How does a small helical protein grip a surface where oily side chains lie among charged ones? Covering the former is generally favorable, while taking water from the latter is costly unless they find a partner. That is the problem on ribosome-binding factor A from Gammaproteobacteria, where we rank variants of a 94-residue minibinder. All structures and binding changes here are computed, and none is confirmed by measurement.

Target: MAREFKRTDRVAAQIQRELAELVRVTLDSRKTGMITIQAVDVVRDFSHAKVYFTFLGGELDQHGVTRALKQAAPGLRHELGQRIRMRTVPELHFVHDESIERGSRLSALIEQAVKSDHPDRDEHND

Starting binder: SDVNITREIIGNVKRAIRYVRRVKDRPSRKKISIEILEDALIVIQDLWDFSTYNIDNATEQPAEDKKAYKRDKKELKKLRKQAKKLLKEVKAVQ

A model of the two together, with the target as the first chain:
């Protein structure tokens, strides 16, 4: 079977794992909520990585969380370089993945609607 | 991958439409049905914008991924029409 992953795909997966932990210990979850690193896309020369994230439950809105990550990005990059031992440590560009977050919220909203729908209750009989 | 995540979220949009169709004539479900459909329309637009960006701005995207994004956009256009029609029907419920 042919190799399924390019070198950038393997590195992206490792960055995703390490950033998930680094973000948890670096950022204040009361403000940002639970940040999830959804995907990492590393350019071929490893100069830049897009880091797609979602968040849940904090005090900050989307712009506030993105700014907090942007402010933390140099320190996160430094820590990442120590953990992965890369020749070139990519500059981290955090992108809020609105489609994933809204998709998950939509699923939760449907589930809550179904749970609250009690057809065996005598509310305005069918 | 990003293509697989997109397909999963499209599935949630389809579930939203199916649920609302099932309950659309019940006044007790009017408010939640509107909320579900309005959120679904936002998700549809987000996925459309995301797919468009990846088609237009990815210099190294595999041809199969670009094809998948183009298929997703066609499906999203169809789902948008369905959701908008259904939203009008639900809003008309007395």
């Amino acid at each position: 079977m042919a190799r399924e992953f390019k070198r950038t795909d393997r590195v992206a997966a490792q960055i995703q794992r390490e950033l998930a932990e680094l973000v948890r210990v670096t950022l204040d979850s009361r403000k940002t909520g639970m940040i999830t690193i959804q995907a990492v896309d590393v350019v071929r020369d490893f100069s830049h990585a897009k880091v797609y994230f979602t968040f849940l439950g904090g005090e900050l809105d989307q712009h506030g969380v993105t700014r907090a990550l942007k402010q933390a990005a140099p320190g996160l990059r430094h820590e990442l370089g120590q953990r992965i031992r890369m020749r070139t440590v990519p500059e981290l560009h955090f992108v809020h993945d609105e489609s994933i977050e809204r998709g998950s919220r939509l699923s939760a909203l449907i589930e809550q609607a179904v749970k609250s729908d009690h057809p065996d209750r005598d509310e305005h009989n069918d | 991958s990003d293509v697989n995540i997109t397909r999963e979220i499209i599935g949630n949009v389809k579930r939203a439409i199916r649920y609302v169709r099932r309950v659309k004539d019940r006044p007790s479900r009017k408010k939640i049905s509107i909320e579900i459909l309005e959120d679904a329309l936002i998700v549809i637009q987000d996925l459309w914008d995301f797919s468009t960006y990846n088609i237009d701005n990815a210099t190294e995207q595999p041809a199969e991924d670009k094809k998948a994004y183009k298929r997703d956009k066609k499906e999203l256009k169809k789902l948008r029409k369905q959701a908008k029609k259904l939203l009008k029907e639900v809003k008309a419920v007395q």

## Round 1: position 42

Q: The starting binder has no reliable placement on the target, so its contacts are unknown. Following Ile42→Thr in its second helix, how does binding compare?

A: It is predicted to be comparable. The smaller, more polar side chain makes no clear difference, and we keep the start.

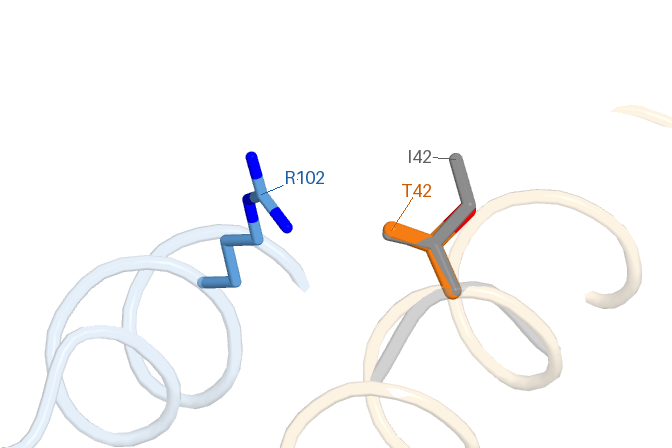
Ile42→Thr with target Arg102, showing the old side chain in gray, the new in orange and target residues in blue. The close-ups each come from a single predicted structure, whose polar contacts are dashed; the text follows the consensus of the predictions, so the two can differ.

## Round 2: positions 22 and 29

Q: Do Arg22→His in helix 1 and Arg29→Leu in helix 2 make a better binder?

A: No, a worse one by prediction. Both remove positive charge, but we cannot separate their effects. The arginines stay.

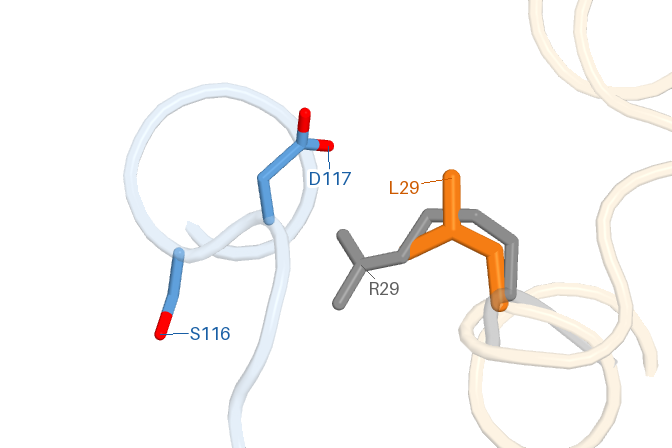
Arg29→Leu with target Ser116 and Asp117.

## Round 3: position 60

Q: Would you estimate that Glu60→Ser, in a binder loop, improves, impairs or maintains binding?

A: It likely maintains it, the prediction says. Removing this negative charge leaves the placement unresolved, and we keep glutamate.

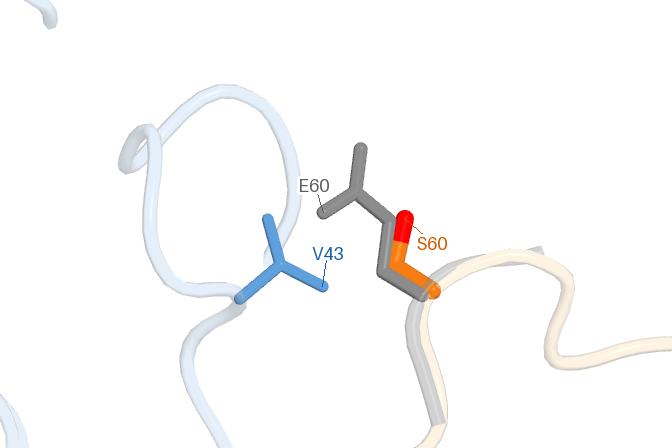
Glu60→Ser with target Val43.

## Round 4: positions 29 and 32

Q: Following Arg29→Leu and Ile32→Leu, both in helix 2, how does the binder compare with the start?

A: It is predicted to bind worse. Arg29→Leu now appears in two rejected pairs, which is suggestive but does not isolate it.

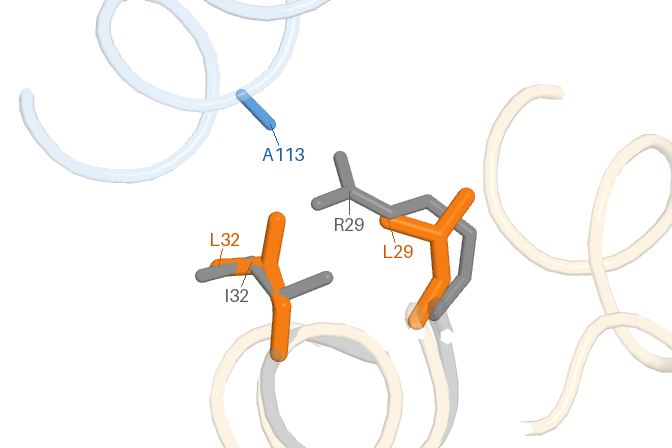
Arg29→Leu and Ile32→Leu with target Ala113.

## Round 5: position 16

Q: Does Ala16→Leu in helix 1 make a better binder?

A: No, computed binding is worse, so alanine stays. Perhaps leucine lacks room, though we have no dependable contacts to check.

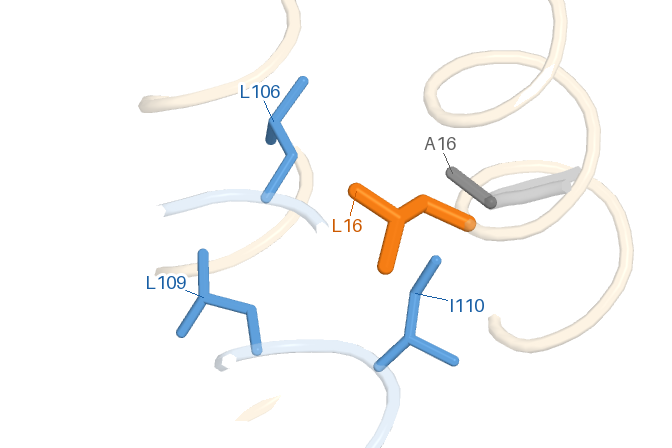
Ala16→Leu with target Leu106, Leu109 and Ile110.

## Round 6: position 60

Q: Should Glu60→Asp in the loop improve, impair or maintain binding?

A: It is expected to maintain it. Shortening this acid matters as little as removing it, and the start remains the best design so far.

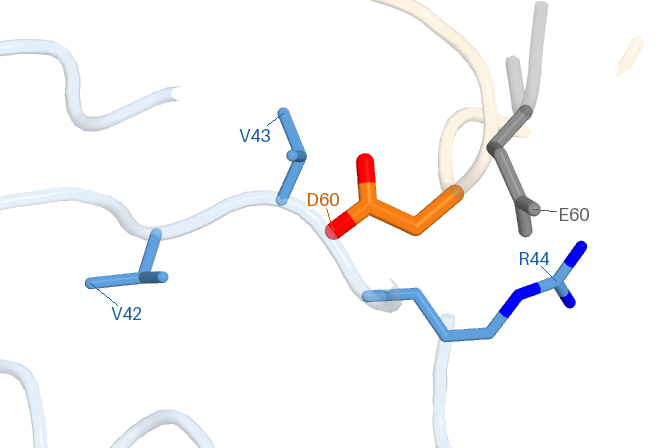
Glu60→Asp with target Val42, Val43 and Arg44.

## Round 7: position 36

Q: After Ile36→Trp in helix 2, how does binding compare with the start?

A: Modelled binding is worse, and isoleucine stays. The large ring may be hard to accommodate, but with the placement uncertain, that is a guess.

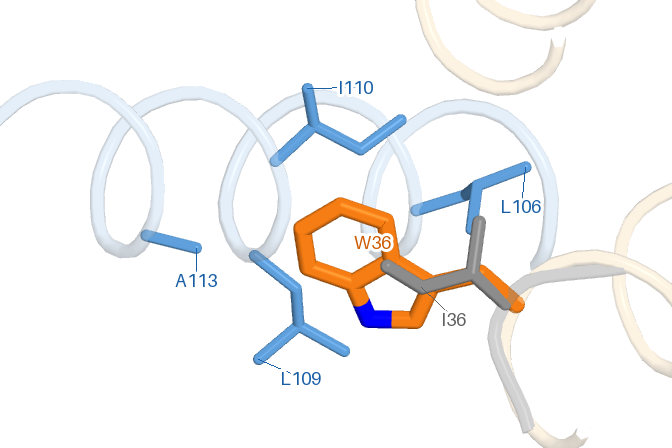
Ile36→Trp with target Leu106, Leu109, Ile110 and Ala113.

## Round 8: positions 39 and 62

Q: Do Asp39→Leu in helix 2 and Pro62→Glu in the loop make a better binder?

A: Yes, a far better one by prediction, and both mutations carry forward. The binder now has a credible placement: its Leu39 rests against target Arg105 and Leu106, and its Glu62 forms a salt bridge with target Lys50. Leucine plausibly suits a nonpolar patch where an acid is costly to bury, while glutamate supplies a matching charge. Neither can claim the gain alone.

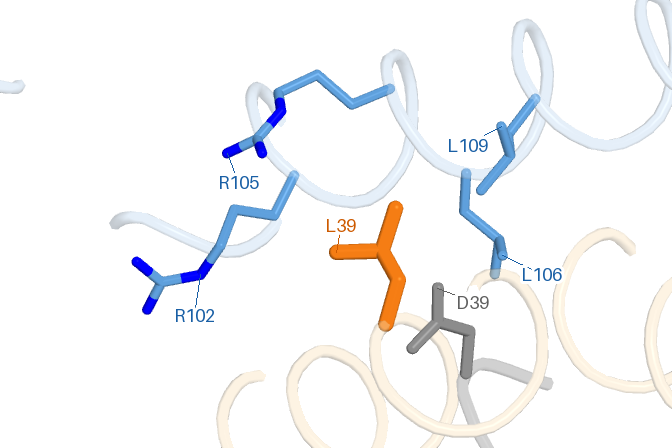
Asp39→Leu with target Arg102, Arg105, Leu106 and Leu109.

## Round 9: position 43

Q: Binder Val43, in helix 2, lies against target Arg102, Gly103 and Leu106. Will Val43→Asn improve, impair or maintain binding?

A: It is predicted to impair it severely, so valine stays. Asparagine still touches target Leu106 and hydrogen-bonds to the backbone of Arg102 and Gly103, but packing elsewhere against target Asp97, Glu98 and Pro119 disappears. The new bonds probably fail to repay the cost of stripping water from an amide.

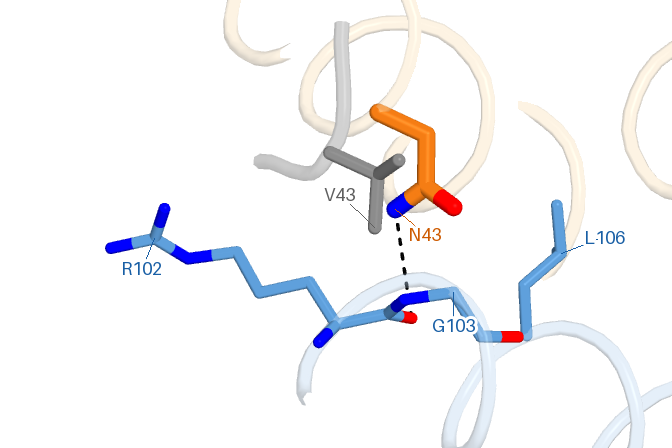
Val43→Asn with target Arg102, Gly103 and Leu106.

## Round 10: positions 39 and 46

Q: In helix 2, binder Leu39 touches target Arg105 and Leu106, while binder Asp46 meets target Glu98 and Ser99 and pairs its charge with Arg102. How does Leu39→Arg plus Asp46→Asn compare with the best design so far?

A: Predicted binding is far worse, and we keep neither. The placement becomes uncertain again. Adding a positive charge and removing a negative one beside the target's arginines could each contribute.

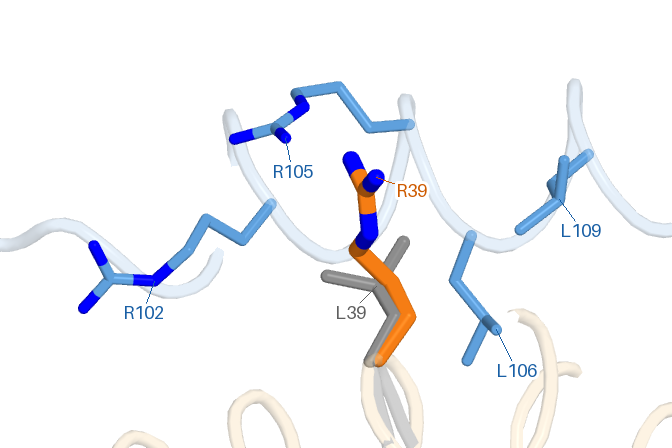
Leu39→Arg with target Arg102, Arg105, Leu106 and Leu109.

## Round 11: position 13

Q: Binder Val13, in helix 1, only grazes target Leu106. Does Val13→Phe make a better binder?

A: No, a worse one as modelled, so valine stays. The ring does press against target Leu106, but binder Asn12 loses its hydrogen bond to the backbone of target Gly103, and packing against target Glu98 and Pro119 goes too. The extra bulk may nudge the binder out of position.

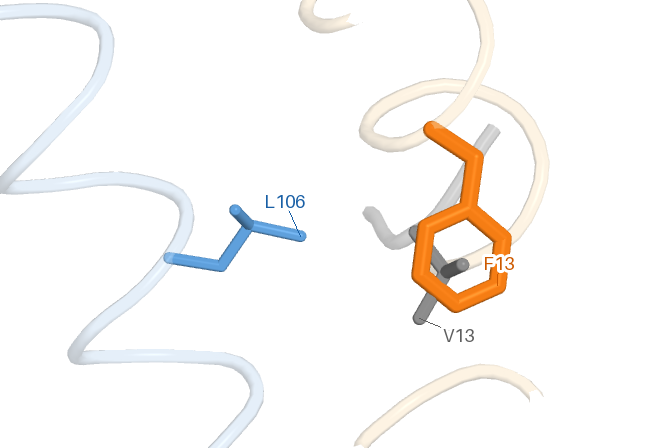
Val13→Phe with target Leu106.

## Round 12: position 50

Q: Binder Phe50, in helix 2, sits against target Tyr52 and Asp97. Would you expect Phe50→Tyr to improve, impair or maintain binding?

A: It likely impairs it, by prediction, and we set it aside. Tyrosine merely brushes target Tyr52, and the binder loses packing against target Val95 and Glu98, along with the salt bridge to Lys50. The added hydroxyl may be too bulky or too polar here.

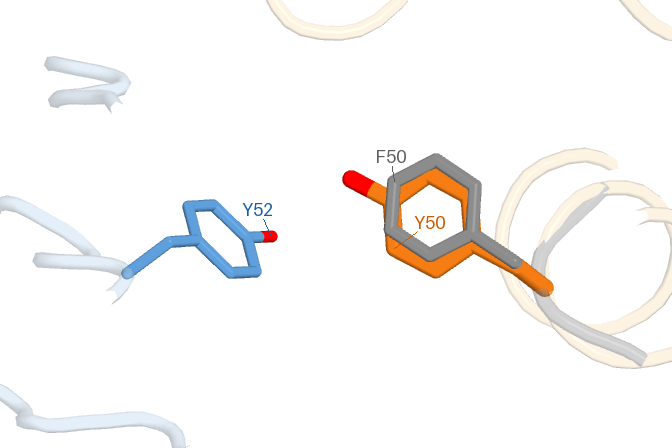
Phe50→Tyr with target Tyr52.

## Round 13: positions 26 and 29

Q: Binder Arg26, in a loop, forms a salt bridge with target Asp117 and touches Pro119. Binder Arg29, in helix 2, leans on that aspartate and hydrogen-bonds to target Ser116 and the Ala113 backbone. Following Arg26→Pro and Arg29→Tyr, how does binding compare?

A: It is computed to be far worse, and both arginines stay. No reliable placement remains. Losing their polar contacts could explain this, as could proline's constraint on the loop.

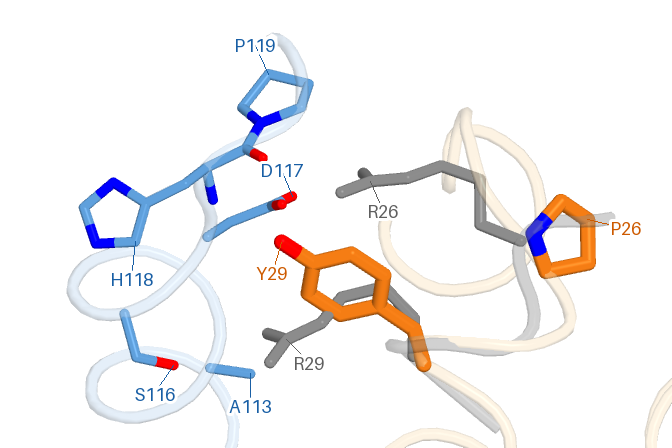
Arg26→Pro and Arg29→Tyr with target Ala113, Ser116, Asp117, His118 and Pro119.

## Round 14: positions 1 and 16

Q: Binder Ser1, at the chain's tip, scarcely reaches target Asp41, while binder Ala16, in helix 1, nestles against target Leu106 and Ile110. Do Ser1→Lys and Ala16→Trp make a better binder?

A: No, a far worse one by prediction, and both are dropped. The variant cannot be placed with confidence. Crowding at position 16 would fit the earlier leucine result, although the lysine may contribute.

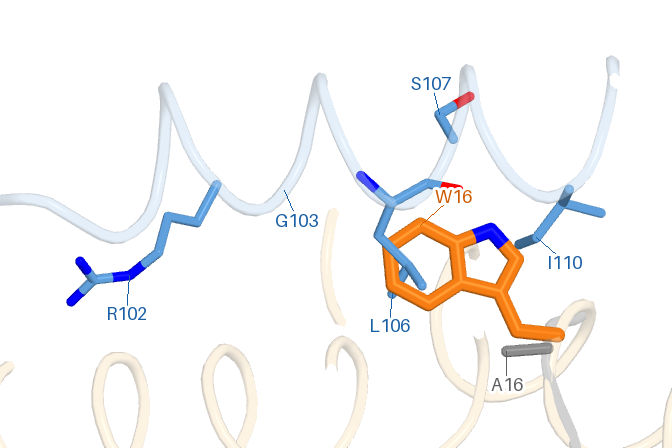
Ala16→Trp with target Arg102, Gly103, Leu106, Ser107 and Ile110.

## Round 15: position 50

Q: Binder Phe50 still sits against target Tyr52 and Asp97. Should Phe50→Leu improve, impair or maintain binding?

A: It is expected to improve it, and leucine carries forward. It keeps both contacts, while binder Ile9 gains one with target Ser99. Taken with the tyrosine result, this suggests that a smaller nonpolar side chain lets the helices seat better.

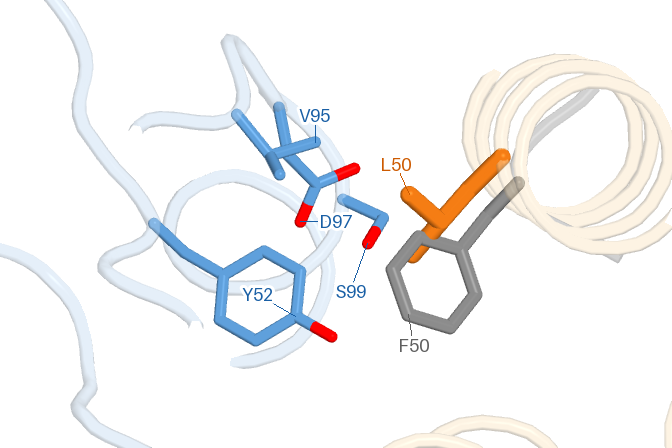
Phe50→Leu with target Tyr52, Val95, Asp97 and Ser99.

## Round 16: position 2

Q: Binder Asp2, in helix 1, touches target Asp41 and Tyr52. It makes a salt bridge with target Lys50, a hydrogen bond to Tyr52 and a backbone hydrogen bond with Asp41, whose negative charge lies near its own. Following Asp2→Met, how does binding compare with the best design so far?

A: It is predicted to be far better, and we keep methionine. It retains the backbone bond and lies against target Tyr52 and Ile100. Binder Asn54 now hydrogen-bonds to target Tyr52, and binder Gln61 touches target Val43 and hydrogen-bonds to Asp45. Relief of repulsion and added nonpolar contact probably outweigh the loss of aspartate's polar bonds and of the bond from binder Asn12 to target Gly103.

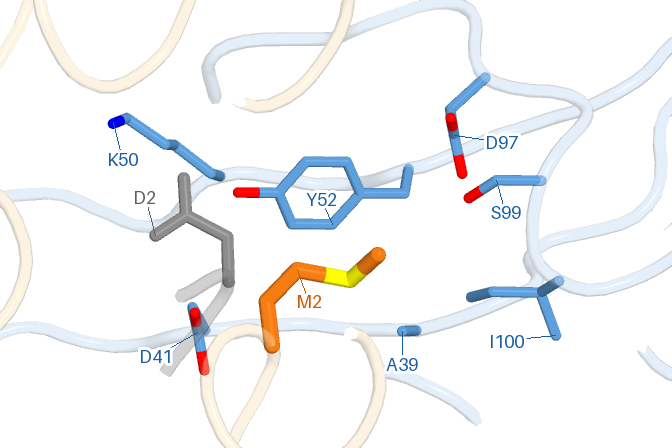
Asp2→Met with target Asp41, Lys50, Tyr52 and Ile100 among the residues drawn.

## What the target asks for

The best design overall combines Asp2→Met, Asp39→Leu, Phe50→Leu and Pro62→Glu, and is predicted to bind far better than the start, with a confidently modelled interface.

Final binder: SMVNITREIIGNVKRAIRYVRRVKDRPSRKKISIEILELALIVIQDLWDLSTYNIDNATEQEAEDKKAYKRDKKELKKLRKQAKKLLKEVKAVQ

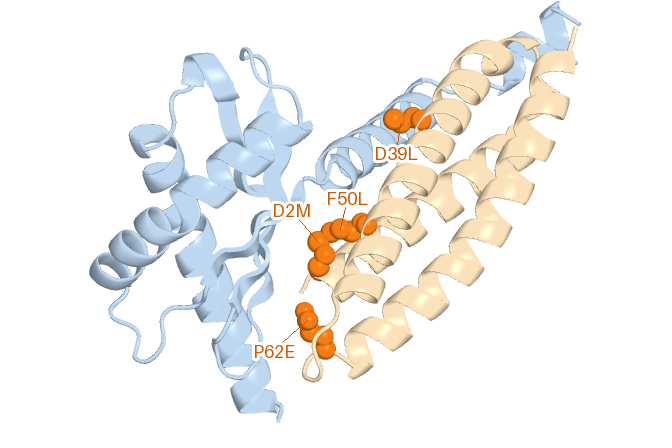
The final complex, with the target pale blue, the binder pale orange and side chains that differ from the start as orange spheres.

The predictions favor a closely fitted nonpolar face against the target helix bearing Leu106, Leu109 and Ile110, supplied by binder Ala16, Ile32, Ile36, Leu39 and Val43. Beside target Tyr52, they favor methionine over aspartate at binder position 2, and leucine over either aromatic tried at 50.

Around that face, they favor complementary charges: binder Arg26 and Arg29 by target Asp117, binder Asp46 by target Arg102, and binder Glu62 by target Lys50. These positions, like 32 and 39, change only in paired mutations, so their individual worth is uncertain.

The predictions argue against extra bulk at binder positions 13, 16 and 36, a polar amide at 43 and, more tentatively, either charge at 39. They favor side chains that fit the available room and preserve the contacts around them.